Nanobody edits against an ASCH domain-containing protein

The site on this ASCH domain-containing protein posed a problem of mixed chemistry. It consisted mostly of β-strands, with a short loop and a little helix, and its methionine, isoleucine and tyrosine side chains lay among charged and polar ones. A binder had to cover the nonpolar patches while accommodating groups that are costly to strip of water. All structures and binding outcomes described here were computed, and none was measured in an experiment.

Target sequence: MSYFYDTFMGYRRKQWLRSIHAIEVQTGGSWHRGVINKKLVEGDTLVIYATFPTLDSVACTIDASRLIDTRGEVAAYQQRTINKVEGQGTMIKLSIPIYEVTA

Starting nanobody (VHH, 118 residues): QVQLVESGGGLVQAGGSLRLSCAASGSLSSFEILGWYRQAPGKERELVAAIFIGDGSTYYADSVKGRFTISRDNAKNTVYLQMNSLKPEDTAVYYCAAVDSEDYILYWGQGTQVTVSS

A model of the two together, with the target as the first chain:
Amino acid sequence: MSYFYDTFMGYRRKQWLRSIHAIEVQTGGSWHRGVINKKLVEGDTLVIYATFPTLDSVACTIDASRLIDTRGEVAAYQQRTINKVEGQGTMIKLSIPIYEVTA
Amino acid sequence: QVQLVESGGGLVQAGGSLRLSCAASGSLSSFEILGWYRQAPGKERELVAAIFIGDGSTYYADSVKGRFTISRDNAKNTVYLQMNSLKPEDTAVYYCAAVDSEDYILYWGQGTQVTVSS
């Protein structure tokens, strides 16, 4: 049984999305800021799509991704392995379920 | 592995229309995202339009919203970009793009030049 009404939780998920300012990926020990192309709430899940134009022509291995909130703080971190060759780009989808845990 | 071949570019007057096509050599169902990028001289490559396979929704850059329409035909493994009310600032090389659902790698074709004269 949930404590919160669905509409309240829906607004909280939209509020959480609005708190995300940027997404970055790590390659070669450096963080590269992406462009967020879409943010939405899908059911109980926050979904963010981002592209990384500065890496589009560079062969690299992406080791991690992170979210930056509107205060400039790191909000989330995820270890990744994306191996790309020269002339390839990267688009990342993040899916972040936000739900009430009930007993 | 997946090859993407664009067609339909060319020279057009401002206010005109063009339809770009992109044929894929493999199945479109293996991709997370299908889309179109463009790159103007001296600019970074930008995502112009996309179809997100997970929910079927679309994305359009603000500069093209209301003027461009992305679509696809899965049976033909083809992605389309209908470009209406073209402006000189739409002049760019347009790339068909597909994003693999497993490795986040974005694959591009060779591009097709679109030139909009005033």
């Amino acid at each position: 049984m949930s404590y919160f009404y669905d509409t309240f939780m829906g607004y909280r998920r939209k509020q959480w999305l609005r708190s995300i300012h940027a997404i970055e990926v790590q390659t070669g020990g450096s963080w590269h800021r992406g462009v967020i192309n879409k943010k939405l709430v899908e059911g109980d899940t926050l979904v963010i799509y981002a592209t990384f134009p500065t890496l589009d022509s560079v062969a690299c291995t992406i080791d991690a991704s992170r979210l930056i909130d509107t205060r400039g703080e790191v909000a989330a971190y995820q270890q990744r392995t994306i191996n790309k060759v020269e002339g390839q780009g990267t688009m990342i989808k993040l899916s972040i379920p936000i739900y009430e845990v009930t007993a | 592995q997946v090859q993407l071949v664009e067609s339909g570019g060319g020279l057009v007057q401002a206010g005109g229309s063009l339809r770009l096509s992109c044929a894929a050599s493999g199945s479109l169902s293996s991709f997370e995202i299908l889309g179109w990028y463009r790159q103007a001289p001296g600019k970074e490559r930008e995502l112009v339009a996309a179809i997100f396979i997970g929910d079927g929704s679309t994305y359009y850059a603000d500069s093209v919203k209301g003027r461009f329409t992305i679509s696809r035909d899965n049976a033909k493994n083809t992605v389309y970009l209908q470009m209406n009310s073209l402006k000189p600032e739409d002049t760019a090389v347009y790339y068909c793009a597909a994003v693999d659902s497993e490795d986040y790698i974005l694959y591009w074709g060779q591009g097709t030049q679109v030139t909009v004269s005033s």

Numbering runs sequentially along each chain and follows no antibody scheme. In the starting model, the binder's CDR3 lay along a target strand, where Y104 and L106 formed backbone hydrogen bonds with target M91 and G89. CDR1 reached target Y49, M91 and K93, while CDR2 met target N37, K38 and Y49. Framework residues also took part, including W108 against target D56, Q88 and G89. Each mutant was made from the current lead and compared with it, beginning with this design. All edited positions are the binder's.

Mutant 1. The edits were T to W at position 58 in CDR2 and D to Y at position 103 in CDR3. Predicted affinity was essentially unchanged, and neither was kept. W58 only grazed target K38, as the threonine had, and Y103 lost the aspartate's faint contact with target I82. Neither ring found a surface to cover, which may explain why the added bulk brought nothing.

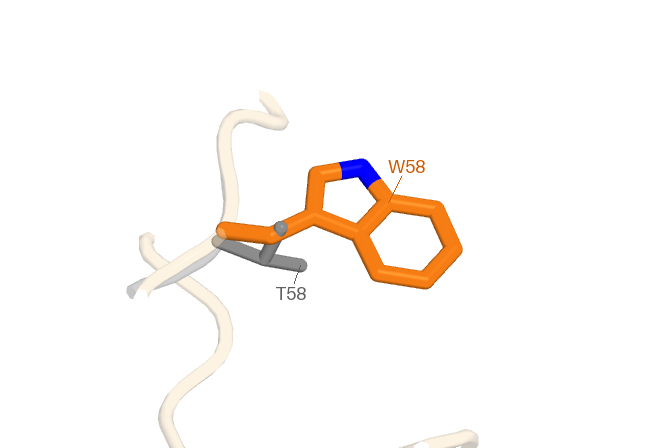
The T to W edit at position 58, with no target residue near enough to draw; close-ups show the old side chain in gray, the new one in orange and target residues in blue. The close-ups each come from a single predicted structure, whose polar contacts are dashed; some don't hold up in repeat predictions, and the text doesn't count them.

Mutant 2. With D to R at position 55 in CDR2, predicted affinity rose, and the mutant became the current lead. The aspartate had sat near the like charge of target E42. Arginine formed a salt bridge with that glutamate, packed against target L40 and hydrogen-bonded to target Y49. In this arrangement of the loop, trading repulsion for attraction apparently outweighed the cost of bringing a positive charge near target K93.

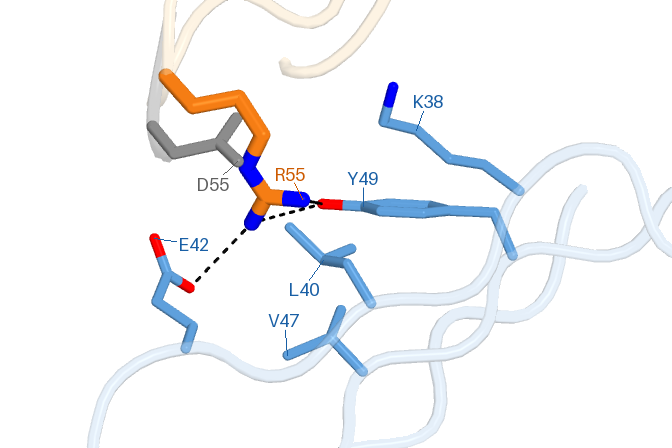
The D to R edit at position 55, with target K38, L40, E42, V47 and Y49.

Mutant 3. Two CDR3 edits, D to I at position 103 and Y to W at position 107, were together computed to be unfavorable and were dropped. The original residues had only brushed target I82 and Q88, respectively, yet the mutant could not be placed reliably on the target. Such marginal contacts did not explain the loss.

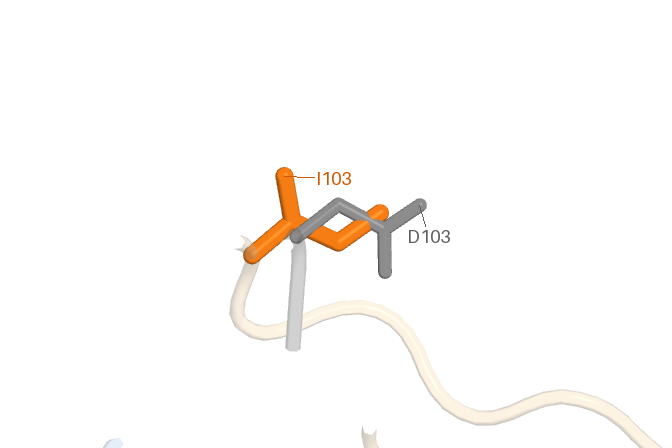
The D to I edit at position 103, with no target residue within drawing range.

Mutant 4. This mutant combined I to V at position 33 in CDR1 with Y to D at position 104 in CDR3. It was predicted to bind better and became the current lead. The smaller V33 still packed against target Y49 and M91. D104 kept the backbone hydrogen bond to target M91, packed against target I82 and added a salt bridge to target R80. The new ion pair or an easier fit at position 33 could have helped, but their effects were not separated.

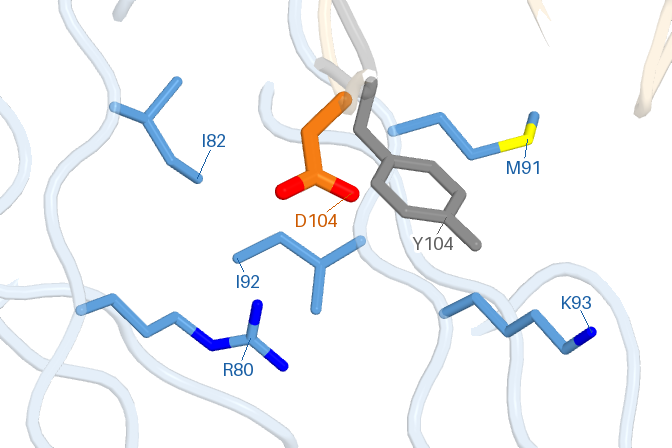
The Y to D edit at position 104, with target R80, I82, M91, I92 and K93.

Mutant 5. Changing V to F at position 33 and D to F at position 104 gave a design that came out behind in the prediction and was set aside. F33 retained target M91 but lost target Y49. F104 kept the backbone bond and the packing on target I82, without the salt bridge. Binder E44 and W108 also lost contact with target P53 and G89, respectively, suggesting that the added bulk had shifted the nanobody.

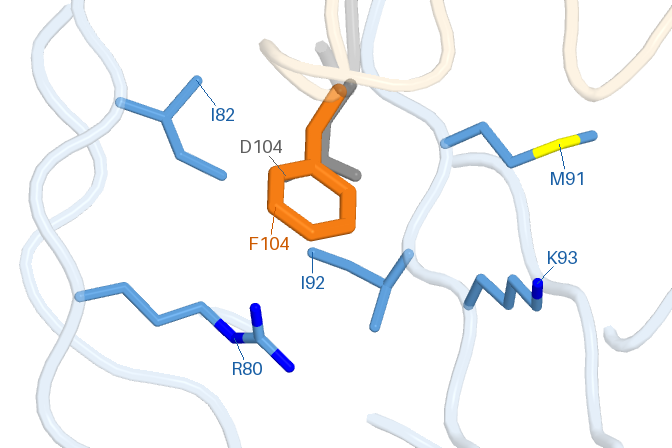
The D to F edit at position 104, with target R80, I82, M91, I92 and K93.

Mutant 6. The edits were I to L at position 105 and L to K at position 106, both in CDR3. Predicted affinity fell sharply, and both were discarded. In the current lead, I105 packed against target K84 and Q88, while L106 covered target G89 and T90 and bonded to the G89 backbone. No dependable binding mode emerged for the mutant. Altered branching at 105 or a charge in place of leucine at 106 may have disturbed this closely fitted stretch.

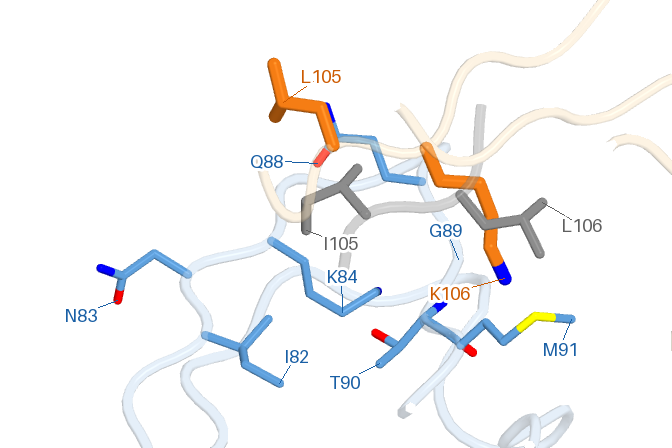
The I to L edit at position 105 and L to K edit at position 106, overlaid on the current lead's pose, with target residues including K84, Q88, G89 and T90.

Mutant 7. On its own, D to F at position 104 left predicted affinity about level, so the current lead kept its aspartate. The ring packed against target K93, giving up the salt bridge to target R80, the packing on target I82 and the backbone bond to target M91. The salt bridge therefore seemed replaceable. By comparison, the decline in mutant 5 pointed to F33, at least when paired with F104.

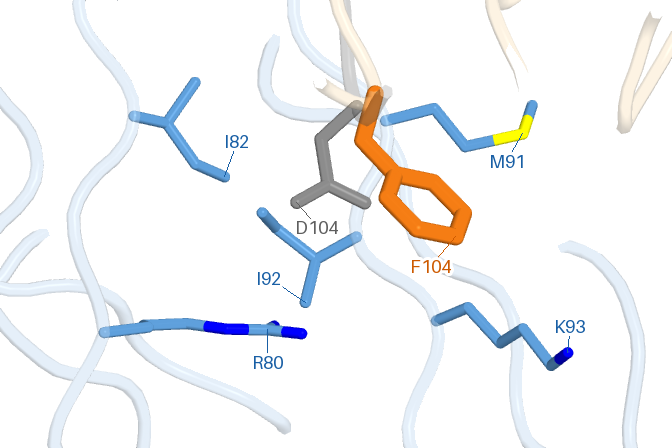
The single D to F edit at position 104, with target R80, I82, M91, I92 and K93.

Mutant 8. The pairing of R to K at position 55 with I to Q at position 105 was far inferior by the score and was not carried forward. R55 had engaged target E42, V47 and Y49, and I105 had rested on target K84 and Q88, but the mutant's placement was too uncertain to assign contacts. Lysine keeps the charge with fewer hydrogen-bond donors, and glutamine puts a polar amide where a hydrocarbon had packed. Either could have contributed.

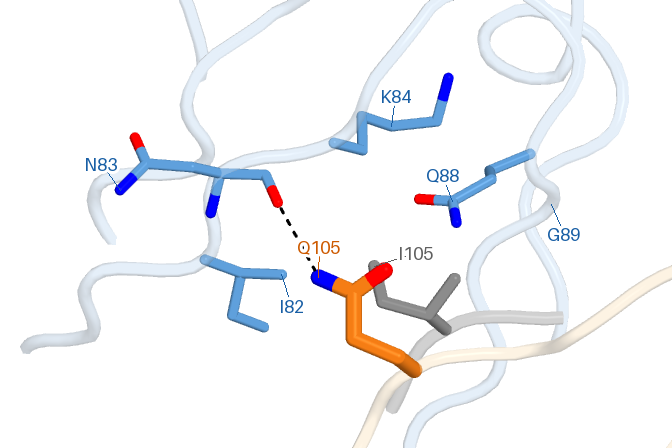
The I to Q edit at position 105, with target I82, N83, K84, Q88 and G89.

Mutant 9. The single edit L to Y at position 106 was predicted to bind much worse and was rejected. Leucine had fitted against target G89 and T90, whereas the tyrosine mutant yielded no trustworthy complex. Glycine lets a partner approach its backbone closely, and a long, rigid ring may not have fitted where leucine did.

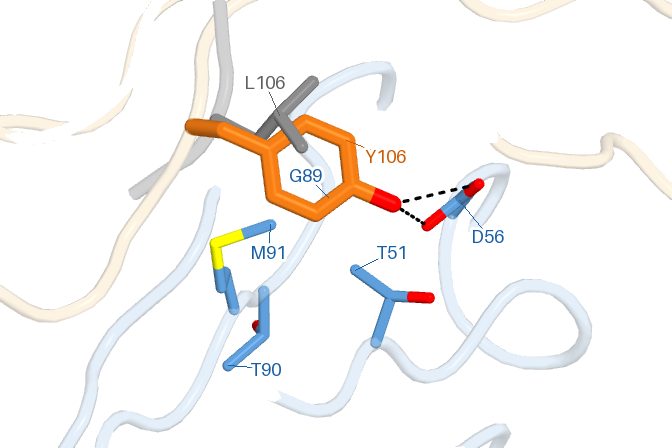
The L to Y edit at position 106, with target T51, D56, G89, T90 and M91.

Mutant 10. Two CDR2 edits, F to S at position 52 and T to S at position 58, came out far behind in the prediction, and neither was retained. F52 had packed against target K38 and Y49, and T58 had made a backbone hydrogen bond with target K38. The mutant found no well-defined position on the target. Removing the ring seemed the likelier cause, since serine offers the same backbone groups as threonine and position 58 had tolerated tryptophan, but neither edit was tested alone.

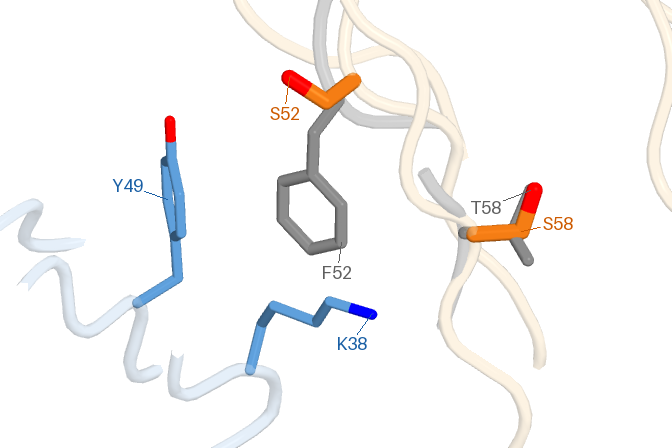
The F to S edit at position 52 and T to S edit at position 58, overlaid on the current lead's pose, with target K38 and Y49.

Mutant 11. With F to R at position 52 and D to T at position 104, predicted affinity dropped steeply, and the current lead stood. The model of the complex was too doubtful to read contacts from. Arginine would have put a positive charge beside target K38 in place of a ring, and threonine could not form a salt bridge with target R80. Because position 104 had already accepted a neutral residue, suspicion fell more on position 52.

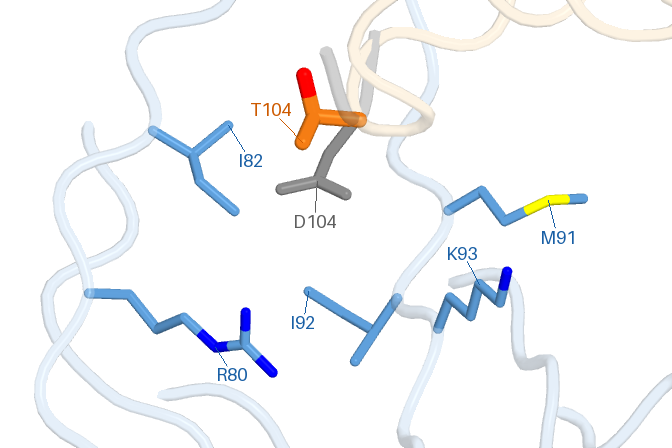
The D to T edit at position 104, with target R80, I82, M91, I92 and K93.

Mutant 12. The edits were F to Y at position 31 in CDR1 and D to E at position 100 in CDR3. The pair was computed to be favorable, and this mutant became the current lead. Neither position touched the target consistently before or after, so the contacts did not explain the gain. An effect on loop shape was possible but unproven.

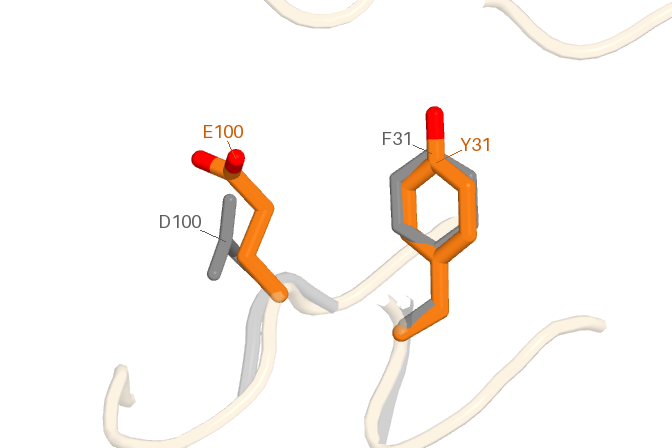
The F to Y edit at position 31 and D to E edit at position 100, with no target residue close enough to draw.

Mutant 13. Changing R to D at position 55 and S to D at position 57 raised predicted affinity, and both edits entered the current lead. R55's contacts with target L40, E42, V47 and Y49 disappeared, as did its proximity to the like charge of target K93. Both aspartates formed salt bridges with target K38, and D57 also packed against this lysine, which the serine had scarcely reached. Elsewhere, binder E32, V33 and L47 lost packing on target K93, Y49 and N37, respectively. Aspartate at 55 had lain near target E42 in the starting design, so its value seemed to depend on its neighbors and on which target charge it faced.

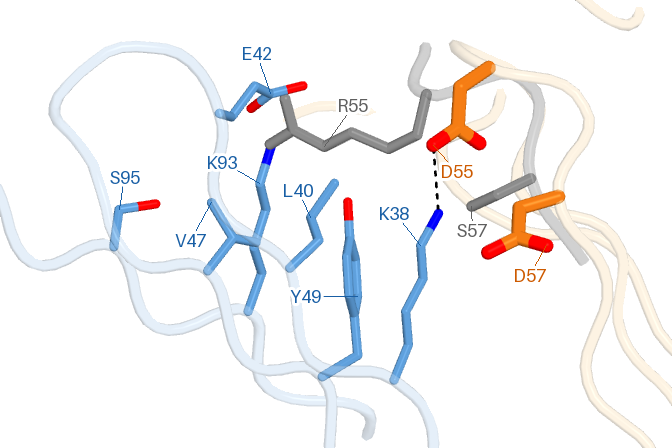
The R to D edit at position 55 and S to D edit at position 57, with target residues including K38, L40, E42, Y49 and K93.

Mutant 14. The edit I to P at position 105 was inferior by the score and was not adopted. Proline kept the contact with target Q88 but lost target K84. Binder D104 also lost its salt bridge to target R80, and binder E32 lost its hydrogen bond and packing with target Y49. Binder V33, E44 and L47 regained packing on target Y49, P53 and N37, respectively, apparently without compensating. Proline's short reach and constrained backbone may have changed how the loop sat.

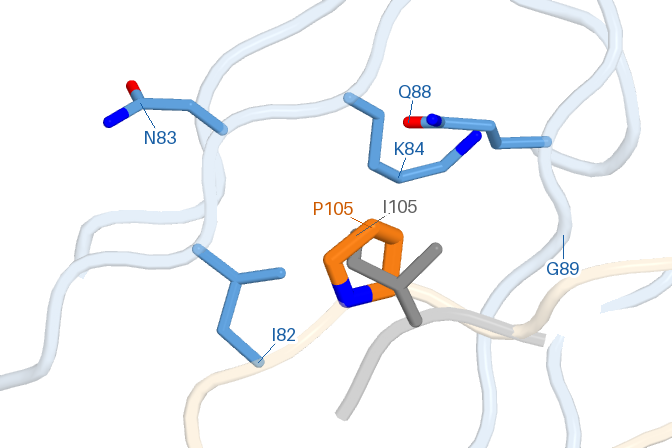
The I to P edit at position 105, with target I82, N83, K84, Q88 and G89.

Mutant 15. After D to N at position 57, predicted affinity fell, so the aspartate stayed. Asparagine lost the salt bridge and made only glancing contact with target K38. Since the two side chains are nearly the same size, this single edit suggested that the negative charge was what mattered.

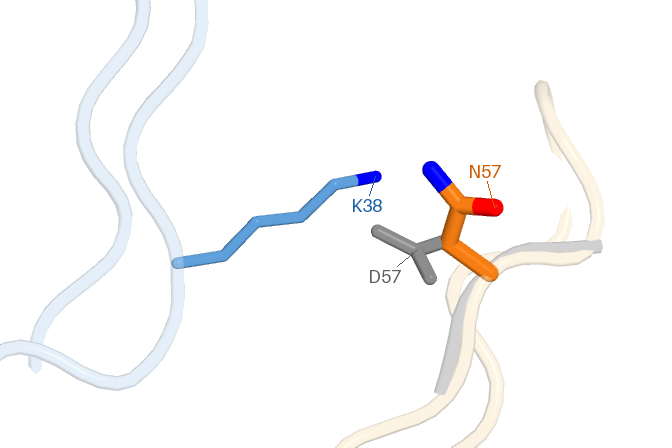
The D to N edit at position 57, with target K38.

Mutant 16. The edit I to W at position 105 was computed to be strongly unfavorable and was discarded. Isoleucine had packed against target K84 and Q88, while tryptophan merely skimmed target I82, N83, Q88 and G89. The indole approached more residues but settled against none, suggesting that shape counted for more here than nonpolar area.

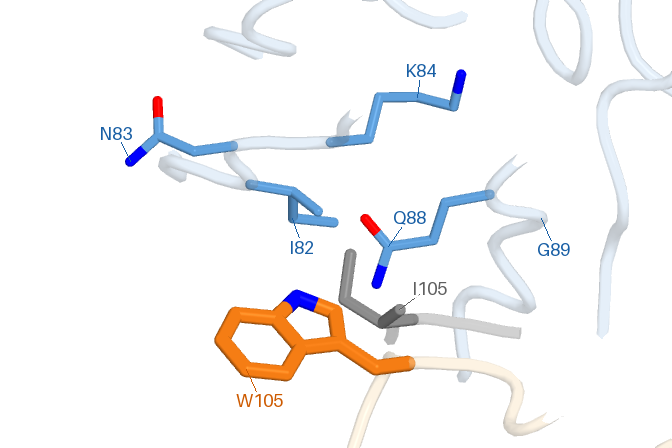
The I to W edit at position 105, with target I82, N83, K84, Q88 and G89.

Mutant 17. A design carrying F to G at position 52 and L to K at position 106 was predicted to bind far worse and was not kept. The nanobody took up a different orientation, and G52 made no lasting contact where the ring had covered target K38 and Y49. K106 lost the backbone bond to target G89, instead hydrogen-bonding to the backbone of target N83 and packing against target K84, Q88 and T90. These contacts apparently could not replace the earlier arrangement, though the loss could not be divided between the edits.

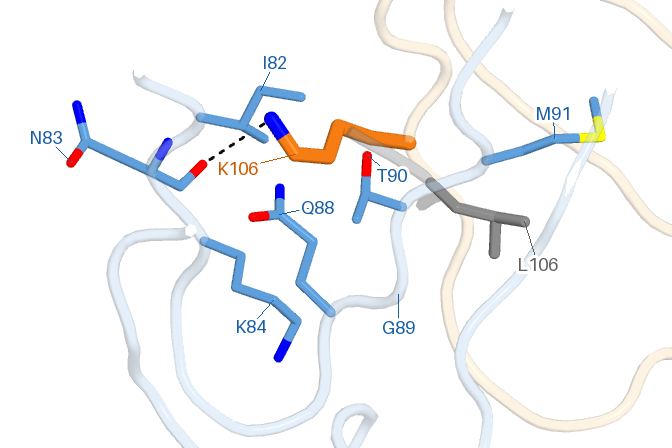
The L to K edit at position 106, with target residues including N83, K84, Q88, G89 and T90.

The best design overall was mutant 13, which was predicted to bind far better than the starting nanobody, with moderate confidence in the modelled interface. It differed from the start by Y31, V33, D57, E100 and D104, while position 55 had returned to aspartate.

Final sequence: QVQLVESGGGLVQAGGSLRLSCAASGSLSSYEVLGWYRQAPGKERELVAAIFIGDGDTYYADSVKGRFTISRDNAKNTVYLQMNSLKPEDTAVYYCAAVESEDDILYWGQGTQVTVSS

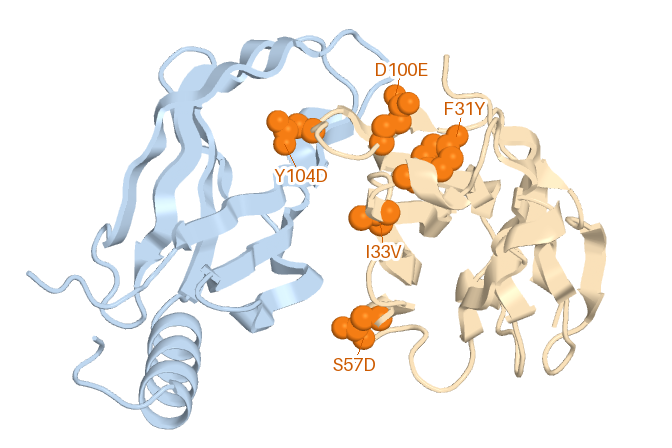
The whole final complex, with the target in pale blue, the binder in pale orange and the side chains that differ from the start as orange spheres.

The predictions favor a binder whose CDR3 runs along the target strand, with backbone hydrogen bonds from positions 104 and 106 to target M91 and G89. They favor isoleucine at 105 against target K84 and Q88, and leucine at 106 against target G89 and T90, with binder W108 packed nearby. Compact nonpolar residues at binder positions 33 and 99 cover target M91. Phenylalanine at 52 appears important for covering target K38 and Y49, although it was only ever changed alongside another edit.

Around this core, the predictions favor acidic side chains facing the target's basic ones: binder D55 and D57 at target K38, binder E32 at target K93, and binder D104 at target R80. The evidence for charge is clearest at 57, whereas 104 also accepts phenylalanine and the preference at 55 depends on context. They weigh against large aromatics at 105 or 106 and probably at 33, proline at 105, and removing the charge at 57. With less certainty, they also disfavor lysine at 106 and any loss of the ring at 52.